Q: How does a nanobody grip a patch of strands and loops where greasy side chains lie among polar and charged ones? The target is a sensor histidine kinase from Nocardioides, possibly just one domain.

Target: MLTTVNADSDRLSRLIAELLDVARIDTGRLSLFPRPADLEVLVQRVVESVRAGTSRPVVLLVSRPLPEAHVDPDKFTQVITNLIENGIRHGEGVVSVSLAALPAEADFSGVLLTVDDEGDGIPEEMRRRVFTKFWKHGERGGSGLGMYIVNGLVRAHGGVLTIDDSPAGGARISIAWPQDDRRQM

Starting nanobody: QVQLQESGGGLVQPGGSLRLSCAASGSTFSDSVFGWYRQDPGKGRELVALILPDGQEYYAGSVKGRFTISRDNAKNTVYLEMSSLKPEDTAVYYCNAFRLGPGFEIKHFWGQGTQVTVSS

Structure prediction before any mutation:
Amino acid sequence: MLTTVNADSDRLSRLIAELLDVARIDTGRLSLFPRPADLEVLVQRVVESVRAGTSRPVVLLVSRPLPEAHVDPDKFTQVITNLIENGIRHGEGVVSVSLAALPAEADFSGVLLTVDDEGDGIPEEMRRRVFTKFWKHGERGGSGLGMYIVNGLVRAHGGVLTIDDSPAGGARISIAWPQDDRRQM
Amino acid sequence: QVQLQESGGGLVQPGGSLRLSCAASGSTFSDSVFGWYRQDPGKGRELVALILPDGQEYYAGSVKGRFTISRDNAKNTVYLEMSSLKPEDTAVYYCNAFRLGPGFEIKHFWGQGTQVTVSS
């Protein structure tokens, strides 16, 4: 009985936090406190935390060396957590998180983060719709706010988010994170 | 680059055991994540087991407690010990290796597969 009440309270608290983030995104009042950060350290902590709550393999792959990225660490953590949980919820098999320096040809210097799953992927015709509020696919959808929040936070950091097919057969979500302050004015 | 060769498949009765082997050759064995996948004809691949470079292991729920993955870095070989086999385990089993390659891509390497058939 007490365990059930605590679990319901935790779920309500997470939903309230998501709704507040959505409201801030919609009104242009999202406050970021970015600083140079070591993304490998932040991602490692998230991966360790997520592993404790799932039997699905979550693997971190890093191509070193990495530059620091200019991110709000709490918001970055929120983005990565949402992406990994989405891969667990909607994919199958391994969830792979990778970090590499952006190539010299990129529009800016920074870090490329990818999250790959091994499920059915995201059909090309659906890729614009996954960022809309309350978008769900099938019975395994959550609140439908996670990808909306991810896109809002990435754009607020001046990053670029794309969706592709994963080499493993599922979805690949890629985010280019700037090394320097590129926030939209 | 990694080349993978599976062996050890065959026909076995329900409740039986098999040991699959995956010999790896080429560059960095110790840095790769290794896995066993299985596939029924006309269906997608299913992850069966995974072993990370640090020895951490993962198993699909359908095989947990019955299958054991291991790696022998000295022999460049990955094993899948299968016990208490069921007809549902019938599939082609593929060895997989992956790592982050040059150019920032996850590179997957696959063997040709070995058939496991569980039938009375």

A: It has to cover the greasy surface without stranding polar groups away from water. All structures and binding effects here come from computation, not measurement. Numbering is sequential along each chain, not an antibody scheme. Each mutant is made from, and compared with, the best design so far, called the reference.

Q: The binder's H108, in CDR3, only grazes the target's A168. In which direction does H108Y push binding?

A: Upward, by prediction, so this mutant becomes the reference. Y108 rests against the target's P167 and A168, and its larger ring probably covers that loop better.

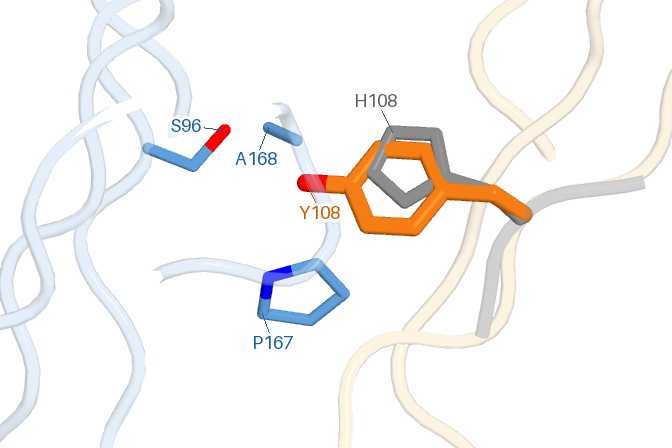
H108Y, with the old side chain gray, the new one orange, and target residues S96, P167 and A168 blue. Here and below, any dashes link polar atoms that lie close in one sampled model; a bond that most other predictions lack is treated as absent in the text.

Q: F104, also in CDR3, lies against the target's A100, P103 and L112. Is the F104Y mutant worth pursuing?

A: Yes, it is predicted to bind better, and it is carried forward. Y104 keeps A100 and P103 but loses L112. Elsewhere, the binder's I106 gains contact with target S96 and a backbone hydrogen bond to target R172, while Y108 gains a hydrogen bond to target D116. The benefit may come from CDR3 settling differently.

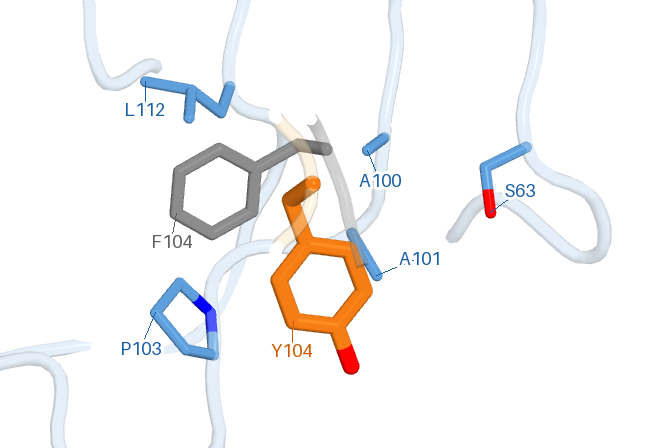
F104Y, with target residues A100, P103 and L112.

Q: L52, in CDR2, lightly brushes the target's R51 and V59. If L52W were adopted, would it be worth keeping?

A: No, predicted binding declines sharply. The mutant has no reliable placement on the target, so its contacts are unknown. Tryptophan may be too bulky here.

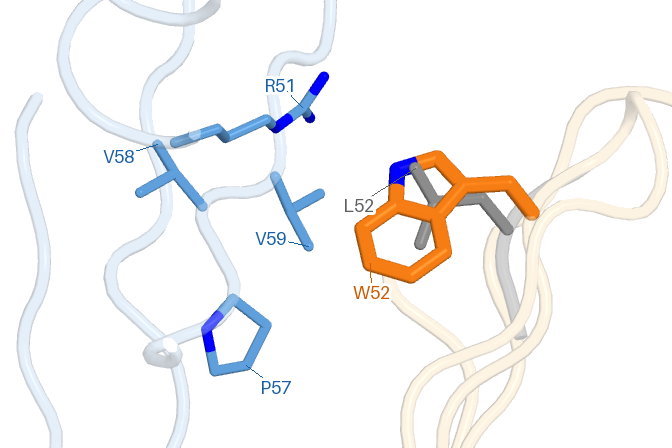
L52W, with target residues R51, P57, V58 and V59.

Q: V33, in CDR1, just reaches the target's V59 and L61. Which way does V33R move binding?

A: Far downward, in the prediction. R33 hydrogen-bonds to target S96, and the binder's P53 and F98 gain contacts, but its I106 loses target L61 and S96, and its L47 loses target G93. Making room for arginine seems to disturb packing worth more than the new bond.

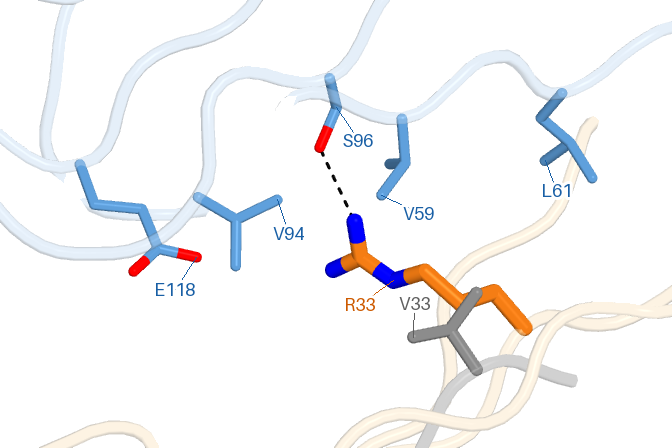
V33R, with target residues V59, L61 and S96.

Q: Y58, in CDR2, hydrogen-bonds to the target's R51 and leans on its P57. Is Y58D worth pursuing?

A: No, it is expected to bind far worse. D58 still touches P57, but the hydrogen bond is gone and no salt bridge replaces it. Aspartate is probably too short to reach R51.

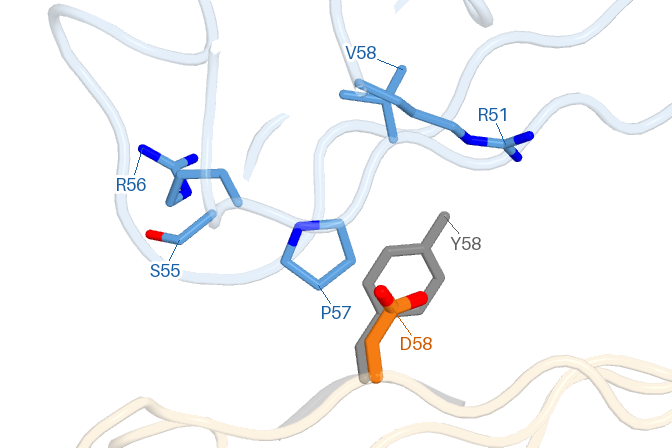
Y58D, with target residues R51, R56 and P57.

Q: If Y58M replaced that same tyrosine, with its hold on R51 and P57, would it be worth keeping?

A: No, modelled binding declines, though less than with aspartate. M58 also keeps P57 and loses the bond to R51. A greasy chain plausibly suits the proline better than a charge does, but of the three only tyrosine supplies both contacts.

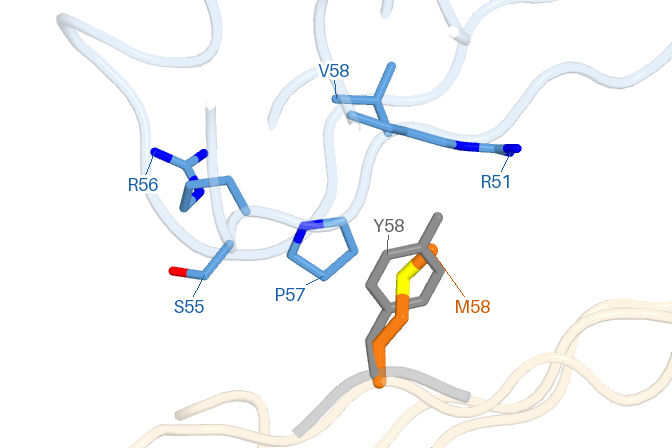
Y58M, with target residues R51, R56 and P57.

Q: F98, in CDR3, sits against the target's V59 and L61. In which direction does F98R push binding?

A: Strongly upward, by prediction, and this mutant is the new reference. R98 lies along target V94, hydrogen-bonds to S96 and forms a salt bridge with E118. Arginine appears to match this mixed surface, with its hydrocarbon stem on the valine and its charged tip among polar partners.

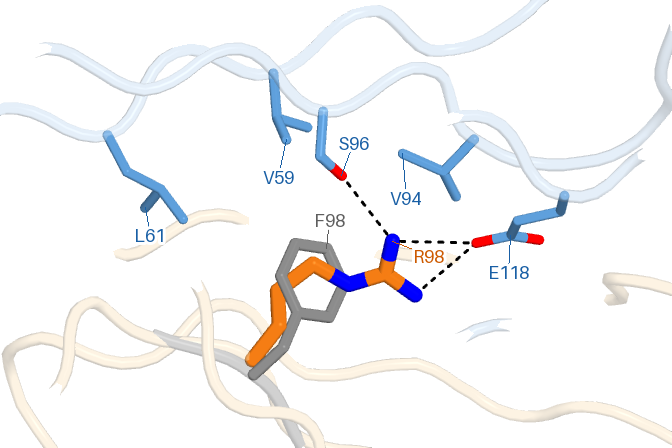
F98R, with target residues V59, L61, V94, S96 and E118.

Q: L50, in CDR2, nestles against the target's P57 and V94. Is the L50K mutant worth following up?

A: No, its computed binding is much worse, and no dependable bound arrangement emerges. A likely cause is the cost of burying a charge against nonpolar residues.

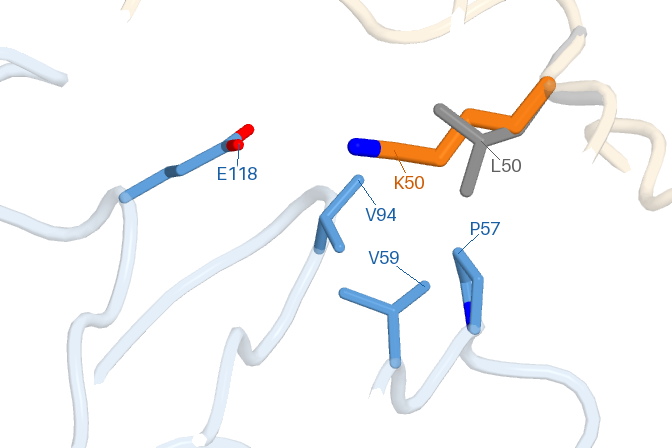
L50K laid onto the earlier design's pose, with target residues P57, V59, V94 and E118.

Q: R99, in CDR3, has only glancing contact with the target's L61. Would R99L be worth keeping?

A: Not especially; predicted binding barely changes, so R99 stays. Leucine also only skims L61, which suggests that this side chain contributes little to the interface.

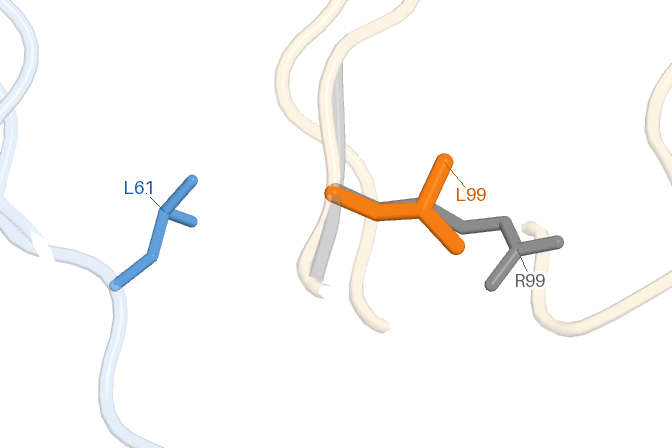
R99L, with target residue L61.

Q: F34, in CDR1, makes no lasting contact with the target. Where does F34L push binding?

A: Nowhere much; the prediction stays put, and so does the reference. L34 makes no consistent contact either, which probably explains the indifference.

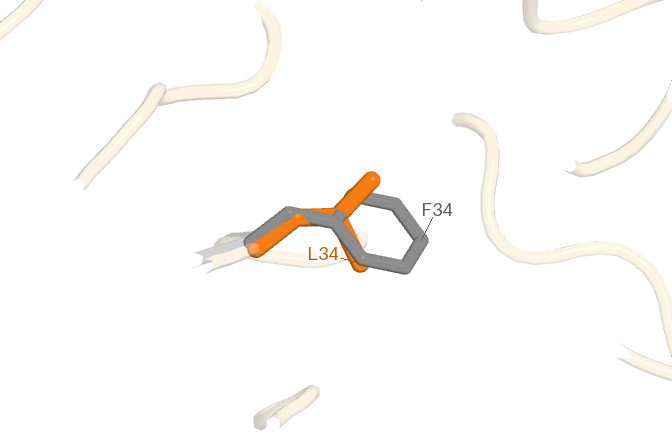
F34L, with no target residue close enough to be drawn.

Q: Q56, in CDR2, brushes the target's R51. Is Q56S worth pursuing?

A: Not for binding, which is predicted to be about the same, so Q56 stays. Serine loses that faint contact, which apparently counts for little.

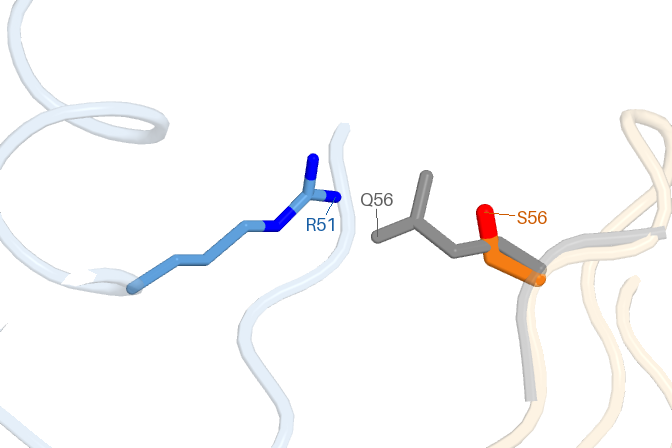
Q56S, with target residue R51.

Q: The binder's R98 engages the target's V94, S96 and E118. If R98M were adopted, would it be worth keeping?

A: No, expected binding falls steeply. M98 touches target L61 and V94, but the hydrogen bond and salt bridge vanish. Methionine and phenylalanine both offer only packing and both fall far short, so arginine's advantage probably lies in its polar tip.

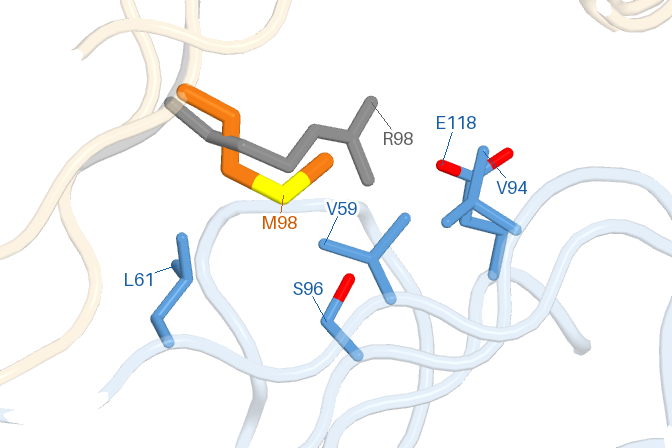
R98M, with target residues L61, V94, S96 and E118.

Q: Back at the binder's Q56, with its faint touch on target R51, which way does Q56E move binding?

A: Hardly at all, as modelled, and the reference stands. E56 does form a salt bridge with R51. At the edge of an interface, such a pair may only repay the interactions with water that it gives up.

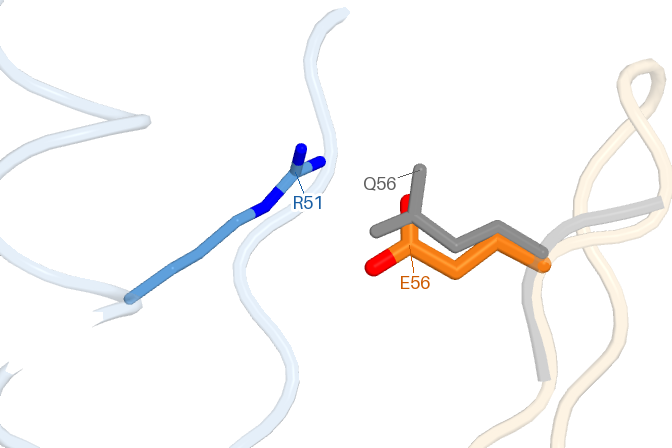
Q56E, with target residue R51.

Q: Y104, in CDR3, covers the target's A100 and P103. Is the Y104M mutant worth pursuing?

A: Not for binding; the prediction is essentially unchanged, and Y104 remains. M104 keeps A100 and loses P103, so neither the ring nor its hydroxyl seems essential. The local contacts do not explain why tyrosine outdoes phenylalanine.

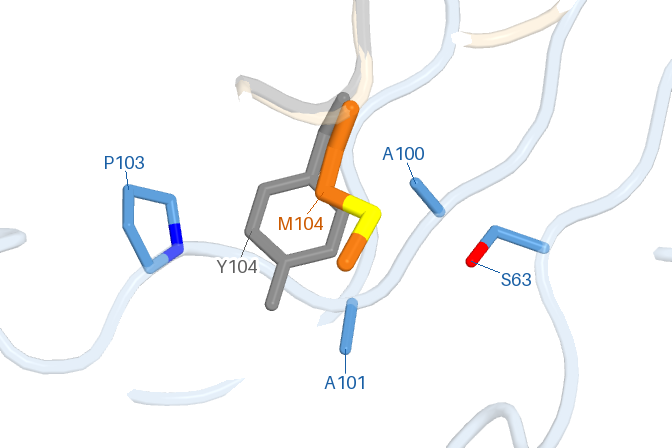
Y104M, with target residues A100, A101 and P103.

Q: Y108, in CDR3, hydrogen-bonds to the target's D116 and presses against D116, P167 and A168. Would Y108I be worth keeping?

A: No, predicted binding drops a long way. I108 retains P167 and A168 but loses D116 entirely. Tyrosine's length and hydroxyl probably let it cover the loop and reach the aspartate at once.

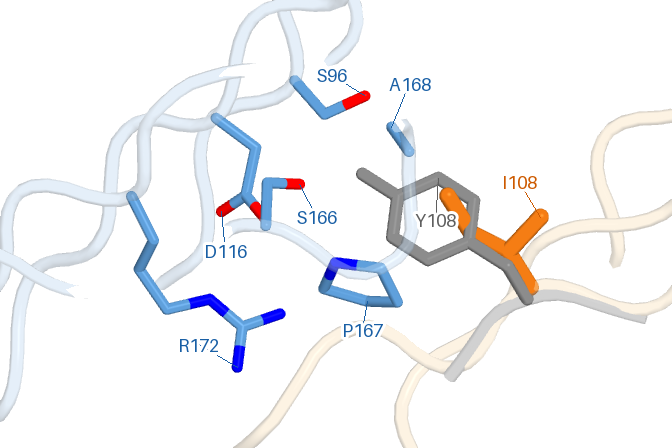
Y108I, with target residues D116, P167 and A168.

Q: Which design is best overall?

A: The one carrying H108Y, F104Y and F98R, all in CDR3. It is predicted to bind far better than the start, and its interface is modelled with confidence.

Final nanobody: QVQLQESGGGLVQPGGSLRLSCAASGSTFSDSVFGWYRQDPGKGRELVALILPDGQEYYAGSVKGRFTISRDNAKNTVYLEMSSLKPEDTAVYYCNARRLGPGYEIKYFWGQGTQVTVSS

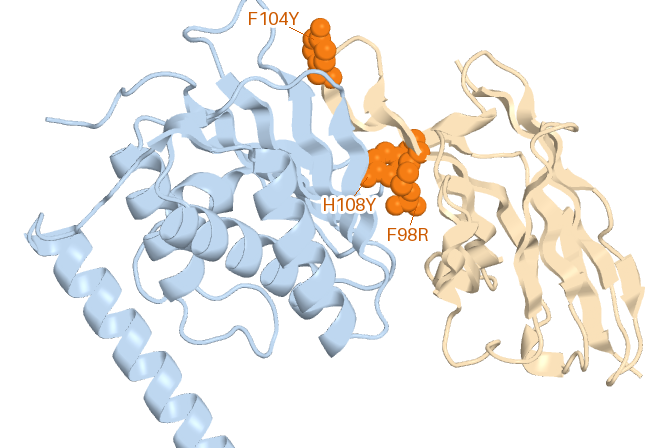
The whole final complex, with the target pale blue, the binder pale orange, and side chains that differ from the start as orange spheres.

Q: What does this target want from a binder?

A: The predictions favor nonpolar cover for its greasy residues. The binder's L47 and L50 sit on target P57 and V94, its L52 on target V59, and its L100 and I106 on target L61. Around these, they favor side chains that pack and make a polar bond together: binder R98 reaching target S96 and E118, Y58 reaching target R51, and Y108 reaching target D116. The binder's framework Y37 also hydrogen-bonds to E118, and the backbone of I106 to target R172, though no mutation tests either.

Binder position 104 accepts tyrosine or methionine, and the mutations tried at 34, 56 and 99 matter little. The predictions argue against lysine at 50, tryptophan at 52, arginine at 33, and stripping the long polar reach from 58, 98 or 108. They do not reward every new hydrogen bond or salt bridge, and seem to favor those made within the packed interface without displacing their neighbors.